The target is a DUF6879 domain-containing protein from Streptomyces, possibly just one domain of it: MVCHPWSRSPRPRSVPYWRTRAELITGVERNRLIETCEHDAFHLELRDDYSVPDEDGPFESWLRDEPVDYAFMKPWTQMVKRLTGEGRAVRRVRVVSHPHTPYIRWEHRTTPRNVEAGEDIRWLARHTVPGELVFPFDGKDWWLMDDRLLAVGHTVAGRVRGHEIIDDPKGIAEARSAMPCGPSPSHTANTDPDVMLRANGGRTDDEGRHPGQGRRPSHLS

The starting design is a 66-residue minibinder: PVLLMSKEELADAVKAMRANGASKQDREELEEYMRELRENGDDEEAEFVAALLASDNDDDIDALFR

The site on the target includes a loop carrying Arg47, Asp49 and Ser51, a stretch from Thr155 to Arg161 running through two strands and the turn between them, and helical surfaces around Phe59 and Tyr103. Every structure and binding outcome here is a prediction, with no experiment behind it. Each mutant is built on the running best and compared with it, and all mutations are in the binder.

The first mutant changes Asp26 to Gly in helix 2. The aspartate forms a salt bridge with the target's Arg47 and rests against Ala157, but also lies near the like-charged Asp49. The mutation is predicted to stabilize the complex, and this becomes the running best. The binder shifts, Gly26 only grazes Ala157, and the binder's Glu29 gains contact with Val156. Relief from charge repulsion may outweigh the lost salt bridge.

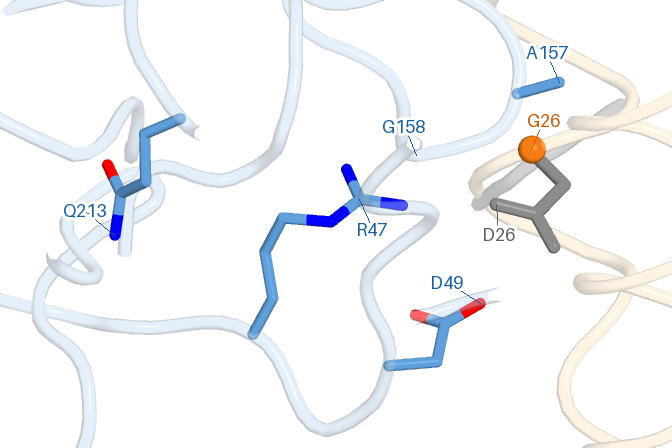
Asp26 to Gly near the target's Arg47, Asp49 and Ala157, with the old side chain gray, the new one orange and target residues blue. These views use one predicted model apiece and draw its polar contacts as dashes; the text follows the consensus of the predictions, so the two can differ.

Next comes Gln25 to Glu, where helix 2 leans on the target's Arg47. Predicted binding is much weaker. The binder moves, and Glu25 finds no lasting contact. An acid might seem a natural partner for arginine, but the target's nearby Asp48 and Asp49 may make extra negative charge unwelcome.

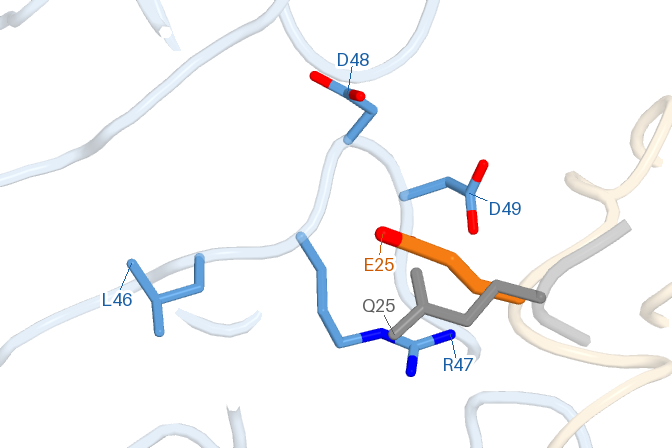
Gln25 to Glu, with the target's Leu46, Arg47, Asp48 and Asp49.

One mutant pairs Leu10 to Asp with Tyr33 to Phe. Leu10, in helix 1, brushes the target's Val156, while Tyr33, in helix 2, lies against Val156 and Arg161. The calculation strongly disfavors the pair and yields no reliable binding arrangement. Either the new charge in a hydrophobic position or the missing hydroxyl could be responsible.

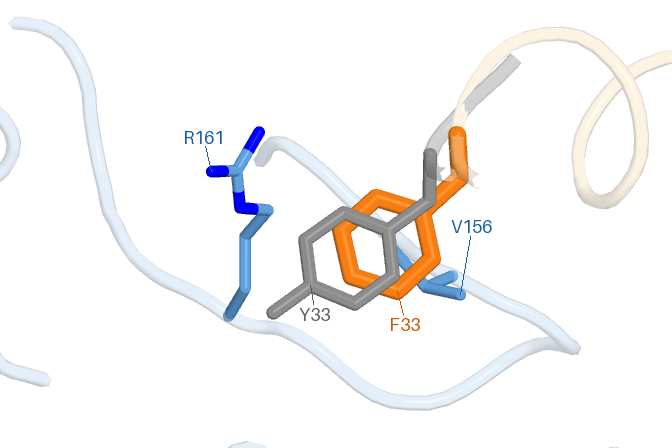
Tyr33 to Phe beside the target's Val156 and Arg161, with the mutant overlaid on the earlier design's pose.

Ala13 to Ser alters a helix 1 residue that touches the target's Ala157 and Arg159. This mutant is expected to be a weaker binder. In the shifted complex, Ser13 keeps only Ala157, and the binder's Glu29 loses Val156. A hydroxyl may fit this close contact less well than a plain methyl group.

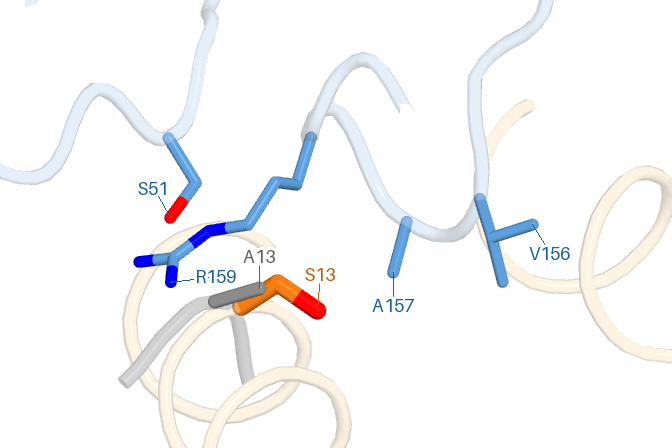
Ala13 to Ser, with the target's Ser51, Val156, Ala157 and Arg159.

Gln25 to Asn revisits the contact with the target's Arg47. It is predicted to destabilize the complex. The binder repositions and Asn25 scarcely reaches the arginine, suggesting that glutamine's length matters as well as its neutrality.

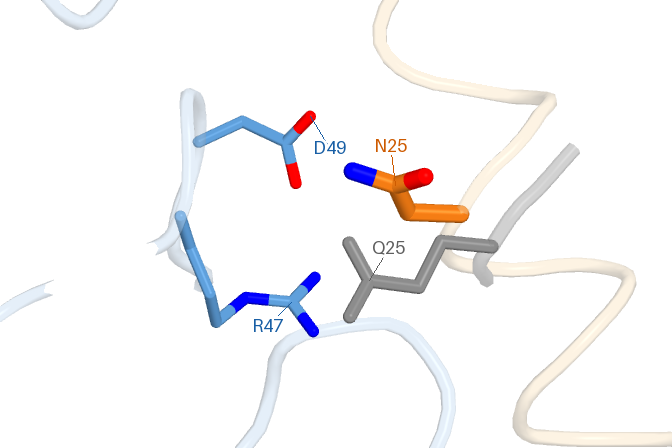
Gln25 to Asn near the target's Arg47 and Asp49.

Leu30 to Tyr changes a helix 2 residue nestled against the target's Val156 and Ala157. Predicted binding is far weaker, and the model cannot place the binder with confidence. The larger, more polar ring probably does not fit where leucine does.

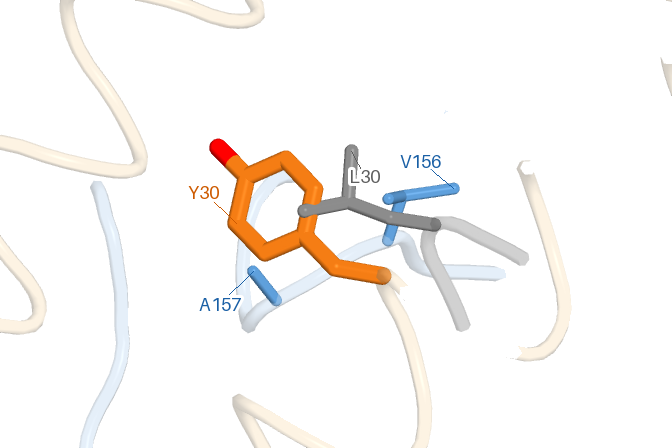
Leu30 to Tyr beside the target's Val156 and Ala157.

Ser55 to Ala affects a loop residue with no persistent target contact. Predicted binding is essentially unchanged, and the mutation is not kept. Alanine stays clear of the target too.

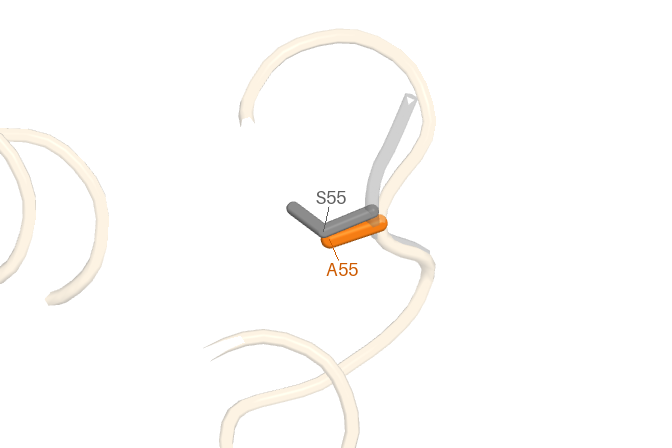
Ser55 to Ala, with no target residue close enough to draw.

In helix 1, Ala19 to Ile replaces a residue that just skims the target's Pro102. The calculation has no real preference, so Ala19 stays. The binder shifts and isoleucine meets the target's Phe59 and Glu60, but that added packing brings no evident net gain.

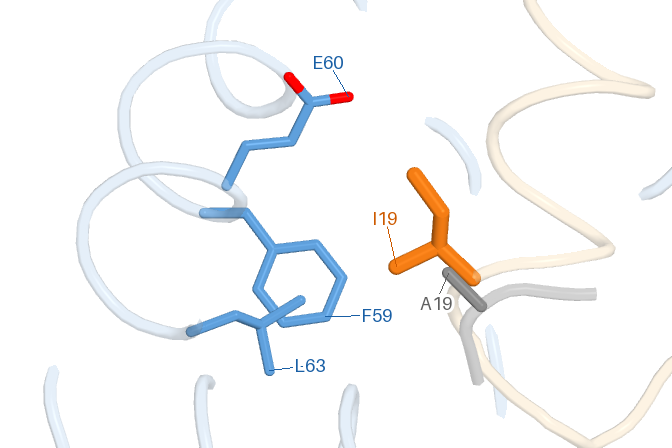
Ala19 to Ile, with the target's Phe59, Glu60 and Leu63.

Another mutant combines Asn20 to Lys with Gln25 to Glu. Asn20, in helix 1, touches the target's Asp49 and Tyr103 and hydrogen-bonds to the Tyr103 backbone, while Gln25 rests on Arg47. The pair is disfavored by the calculation. Lys20 forms a salt bridge with Asp49, bonds to the Tyr50 backbone and touches Phe59, and Glu25 now pairs with Arg47. However, the binder shifts, the Tyr103 contacts disappear, and its Leu3 loses a backbone hydrogen bond to Arg161. The setback is smaller than with Glu25 alone, perhaps because lysine offsets the added negative charge.

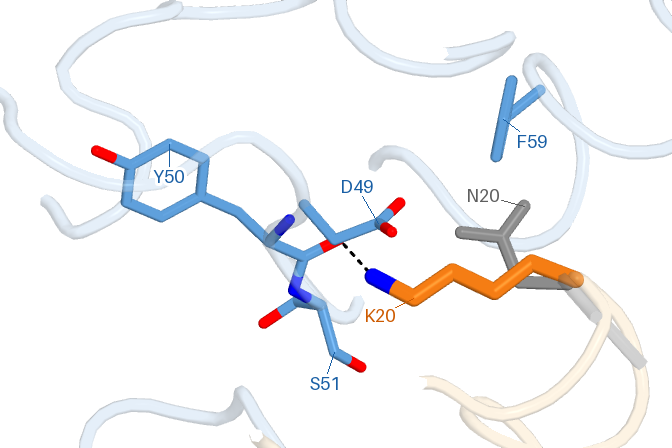
Asn20 to Lys near the target's Asp49, Tyr50, Ser51 and Phe59, with the old binder overlaid on the new pose.

Ala16 to Val changes a helix 1 residue that sits against the target's Ser51. Predicted binding is stronger, and this mutant, still carrying Gly26, becomes the running best. Valine keeps Ser51 and also reaches Asp56 and Phe59. It likely fills spare room without forcing the binder to move.

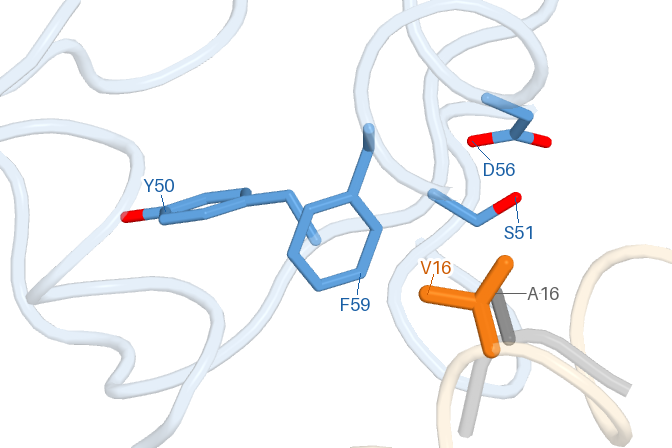
Ala16 to Val, with the target's Tyr50, Ser51, Asp56 and Phe59.

At the binder's N-terminus, Pro1 to Ile replaces a residue lying against the target's Glu23. Predicted binding is about the same, so proline remains. Ile1 only brushes Ala22 and Glu23, and the binder's Asn40 loses a hydrogen bond to Arg21. These peripheral contacts seem to matter little.

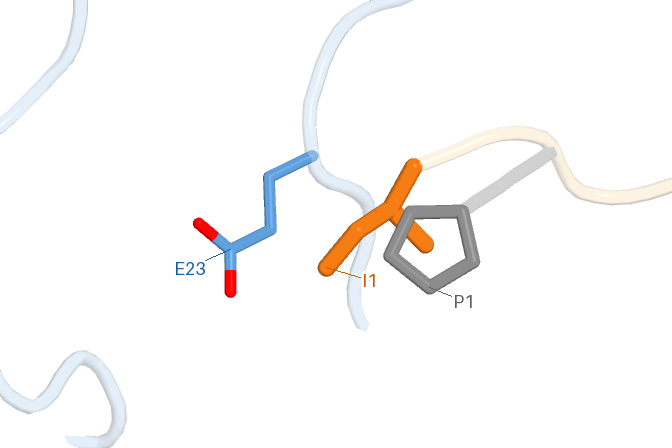
Pro1 to Ile beside the target's Glu23.

Ala54 to Glu falls in helix 3, at a position with no regular target contact. The calculation is indifferent, and the mutation is set aside. Glutamate finds no partner on the target, and the bond from the binder's Asn40 to Arg21 again drops out without apparent cost.

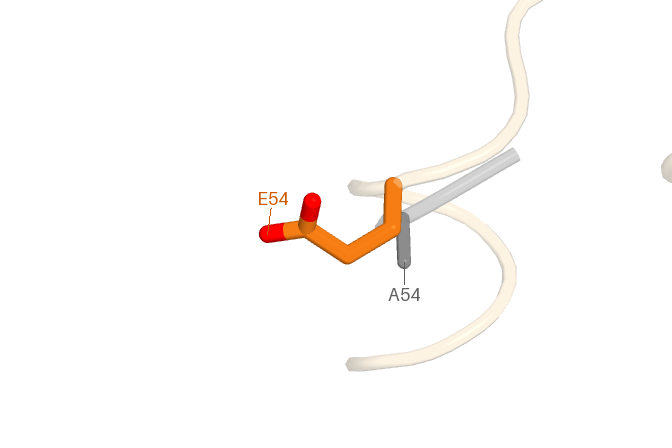
Ala54 to Glu, with no target residue near enough to show.

Ala22 to Gly is tried together with Glu32 to Asp. Ala22 sits in a loop with no stable target contact, while Glu32, in helix 2, forms a salt bridge with the target's Arg19. The pair is favored by the calculation and joins Val16 and Gly26 in the running best. Neither new residue holds a contact with the target, so the interface does not explain the gain, and neither mutation can be credited alone.

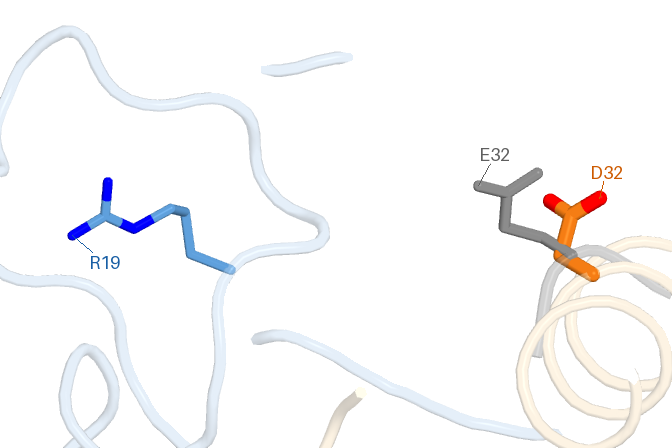
Glu32 to Asp, with the target's Arg19.

Val16 to Met comes with Glu29 to Ser. Val16 now touches the target's Ser51 and Asp56. Glu29, in helix 2, forms a salt bridge with Arg47, hydrogen-bonds to Thr155 and the backbone of Ala157 and Gly158, and lies against Thr155 and Val156. This mutant is expected to be a much weaker binder. Met16 adds Phe59 and Glu60, but Ser29 retains only the Ala157 backbone bond. Elsewhere, the binder's Gln25 loses a hydrogen bond to Arg47 and Asn20 leaves Pro102, though new bonds form to the target's Asp48 and Asp49. Dismantling the glutamate's network is the likely cause, but methionine's bulk could contribute.

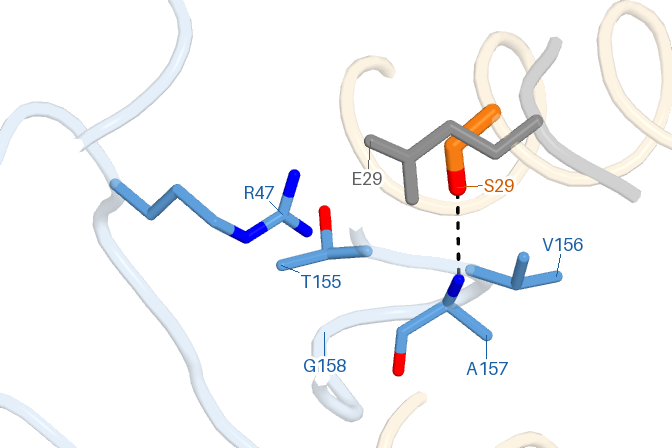
Glu29 to Ser, with the target's Arg47, Thr155, Val156, Ala157 and Gly158.

Pro1 to Tyr returns to the N-terminus, which by now has no consistent target contact. Predicted binding hardly moves, and proline is retained. Tyr1 hydrogen-bonds through its backbone to the target's Glu23 and Leu24, but tethering a probably flexible end seems to add little.

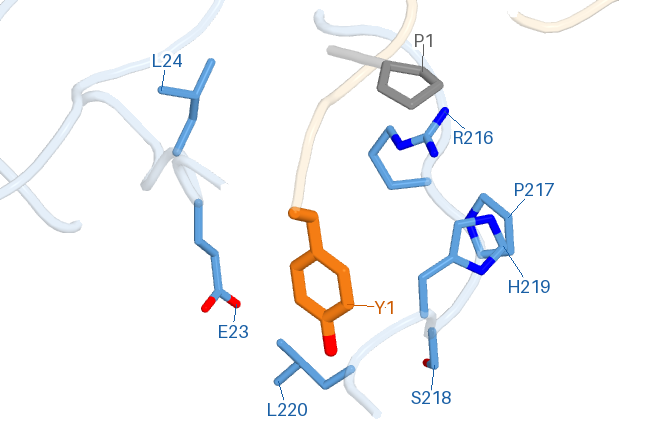
Pro1 to Tyr near the target's Glu23, Leu24 and Arg216 to Leu220, with the old binder overlaid on the new pose.

Glu9 to Met swaps a helix 1 residue in glancing contact with the target's Arg159. The calculation finds little difference, and Glu9 stays. Methionine is just as marginal a contact, and new hydrogen bonds from the binder's Asn20 to the Asp48 backbone and from Ser23 to Asp49 bring no clear benefit.

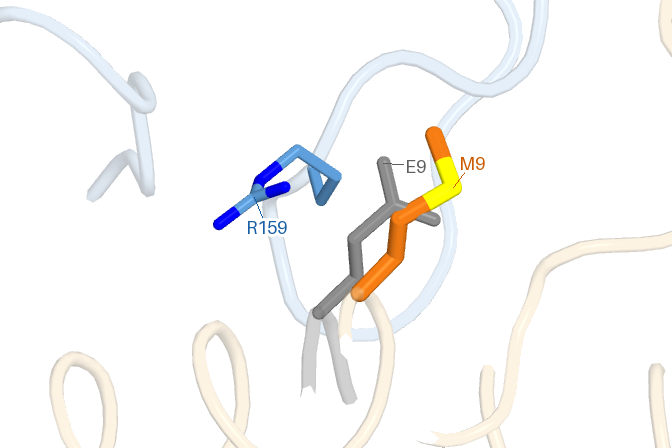
Glu9 to Met beside the target's Arg159.

The best design overall carries Ala16 to Val, Ala22 to Gly, Asp26 to Gly and Glu32 to Asp. Its interface is confidently modelled, and it is expected to be a much stronger binder than the starting design. Its sequence is: PVLLMSKEELADAVKVMRANGGSKQGREELEDYMRELRENGDDEEAEFVAALLASDNDDDIDALFR

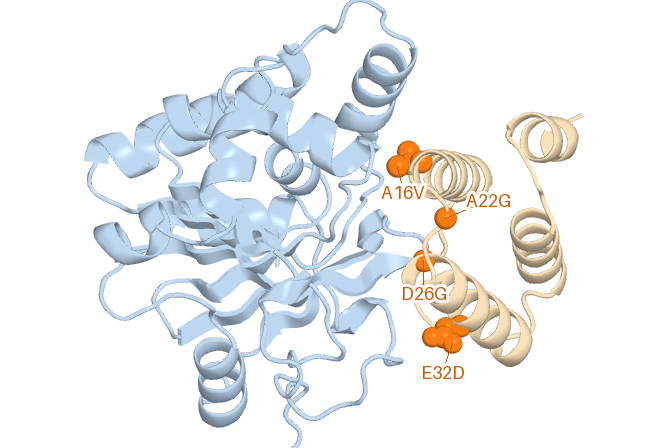
The final complex, with the target pale blue, the binder pale orange and side chains that differ from the start as orange spheres.

The predictions favor a binder that grips the target's Thr155 to Arg161 stretch. Glu29 appears central, with a long acidic side chain linking Arg47, Thr155 and the turn's backbone. Around the target's Val156 and Ala157, the favored residues are a small nonpolar Ala13 and an aliphatic Leu30. The binder's Met5, Met17 and Tyr33 add packing along this stretch and Glu36 pairs with Arg161, though none of these is tested alone.

Near the target's acidic loop, the calculations prefer a neutral, full-length Gln25 against Arg47, glycine over aspartate at position 26, and a modest hydrophobic Val16 against Ser51 and Asp56, with Asn20 bonding to the Tyr103 backbone. They argue against acids at binder positions 25 and 26, a hydroxyl at 13 and a bulky ring at 30. Extra contacts at the edges, from positions 1 or 19, bring no predicted gain, and even new salt bridges may not repay the loss of existing contacts.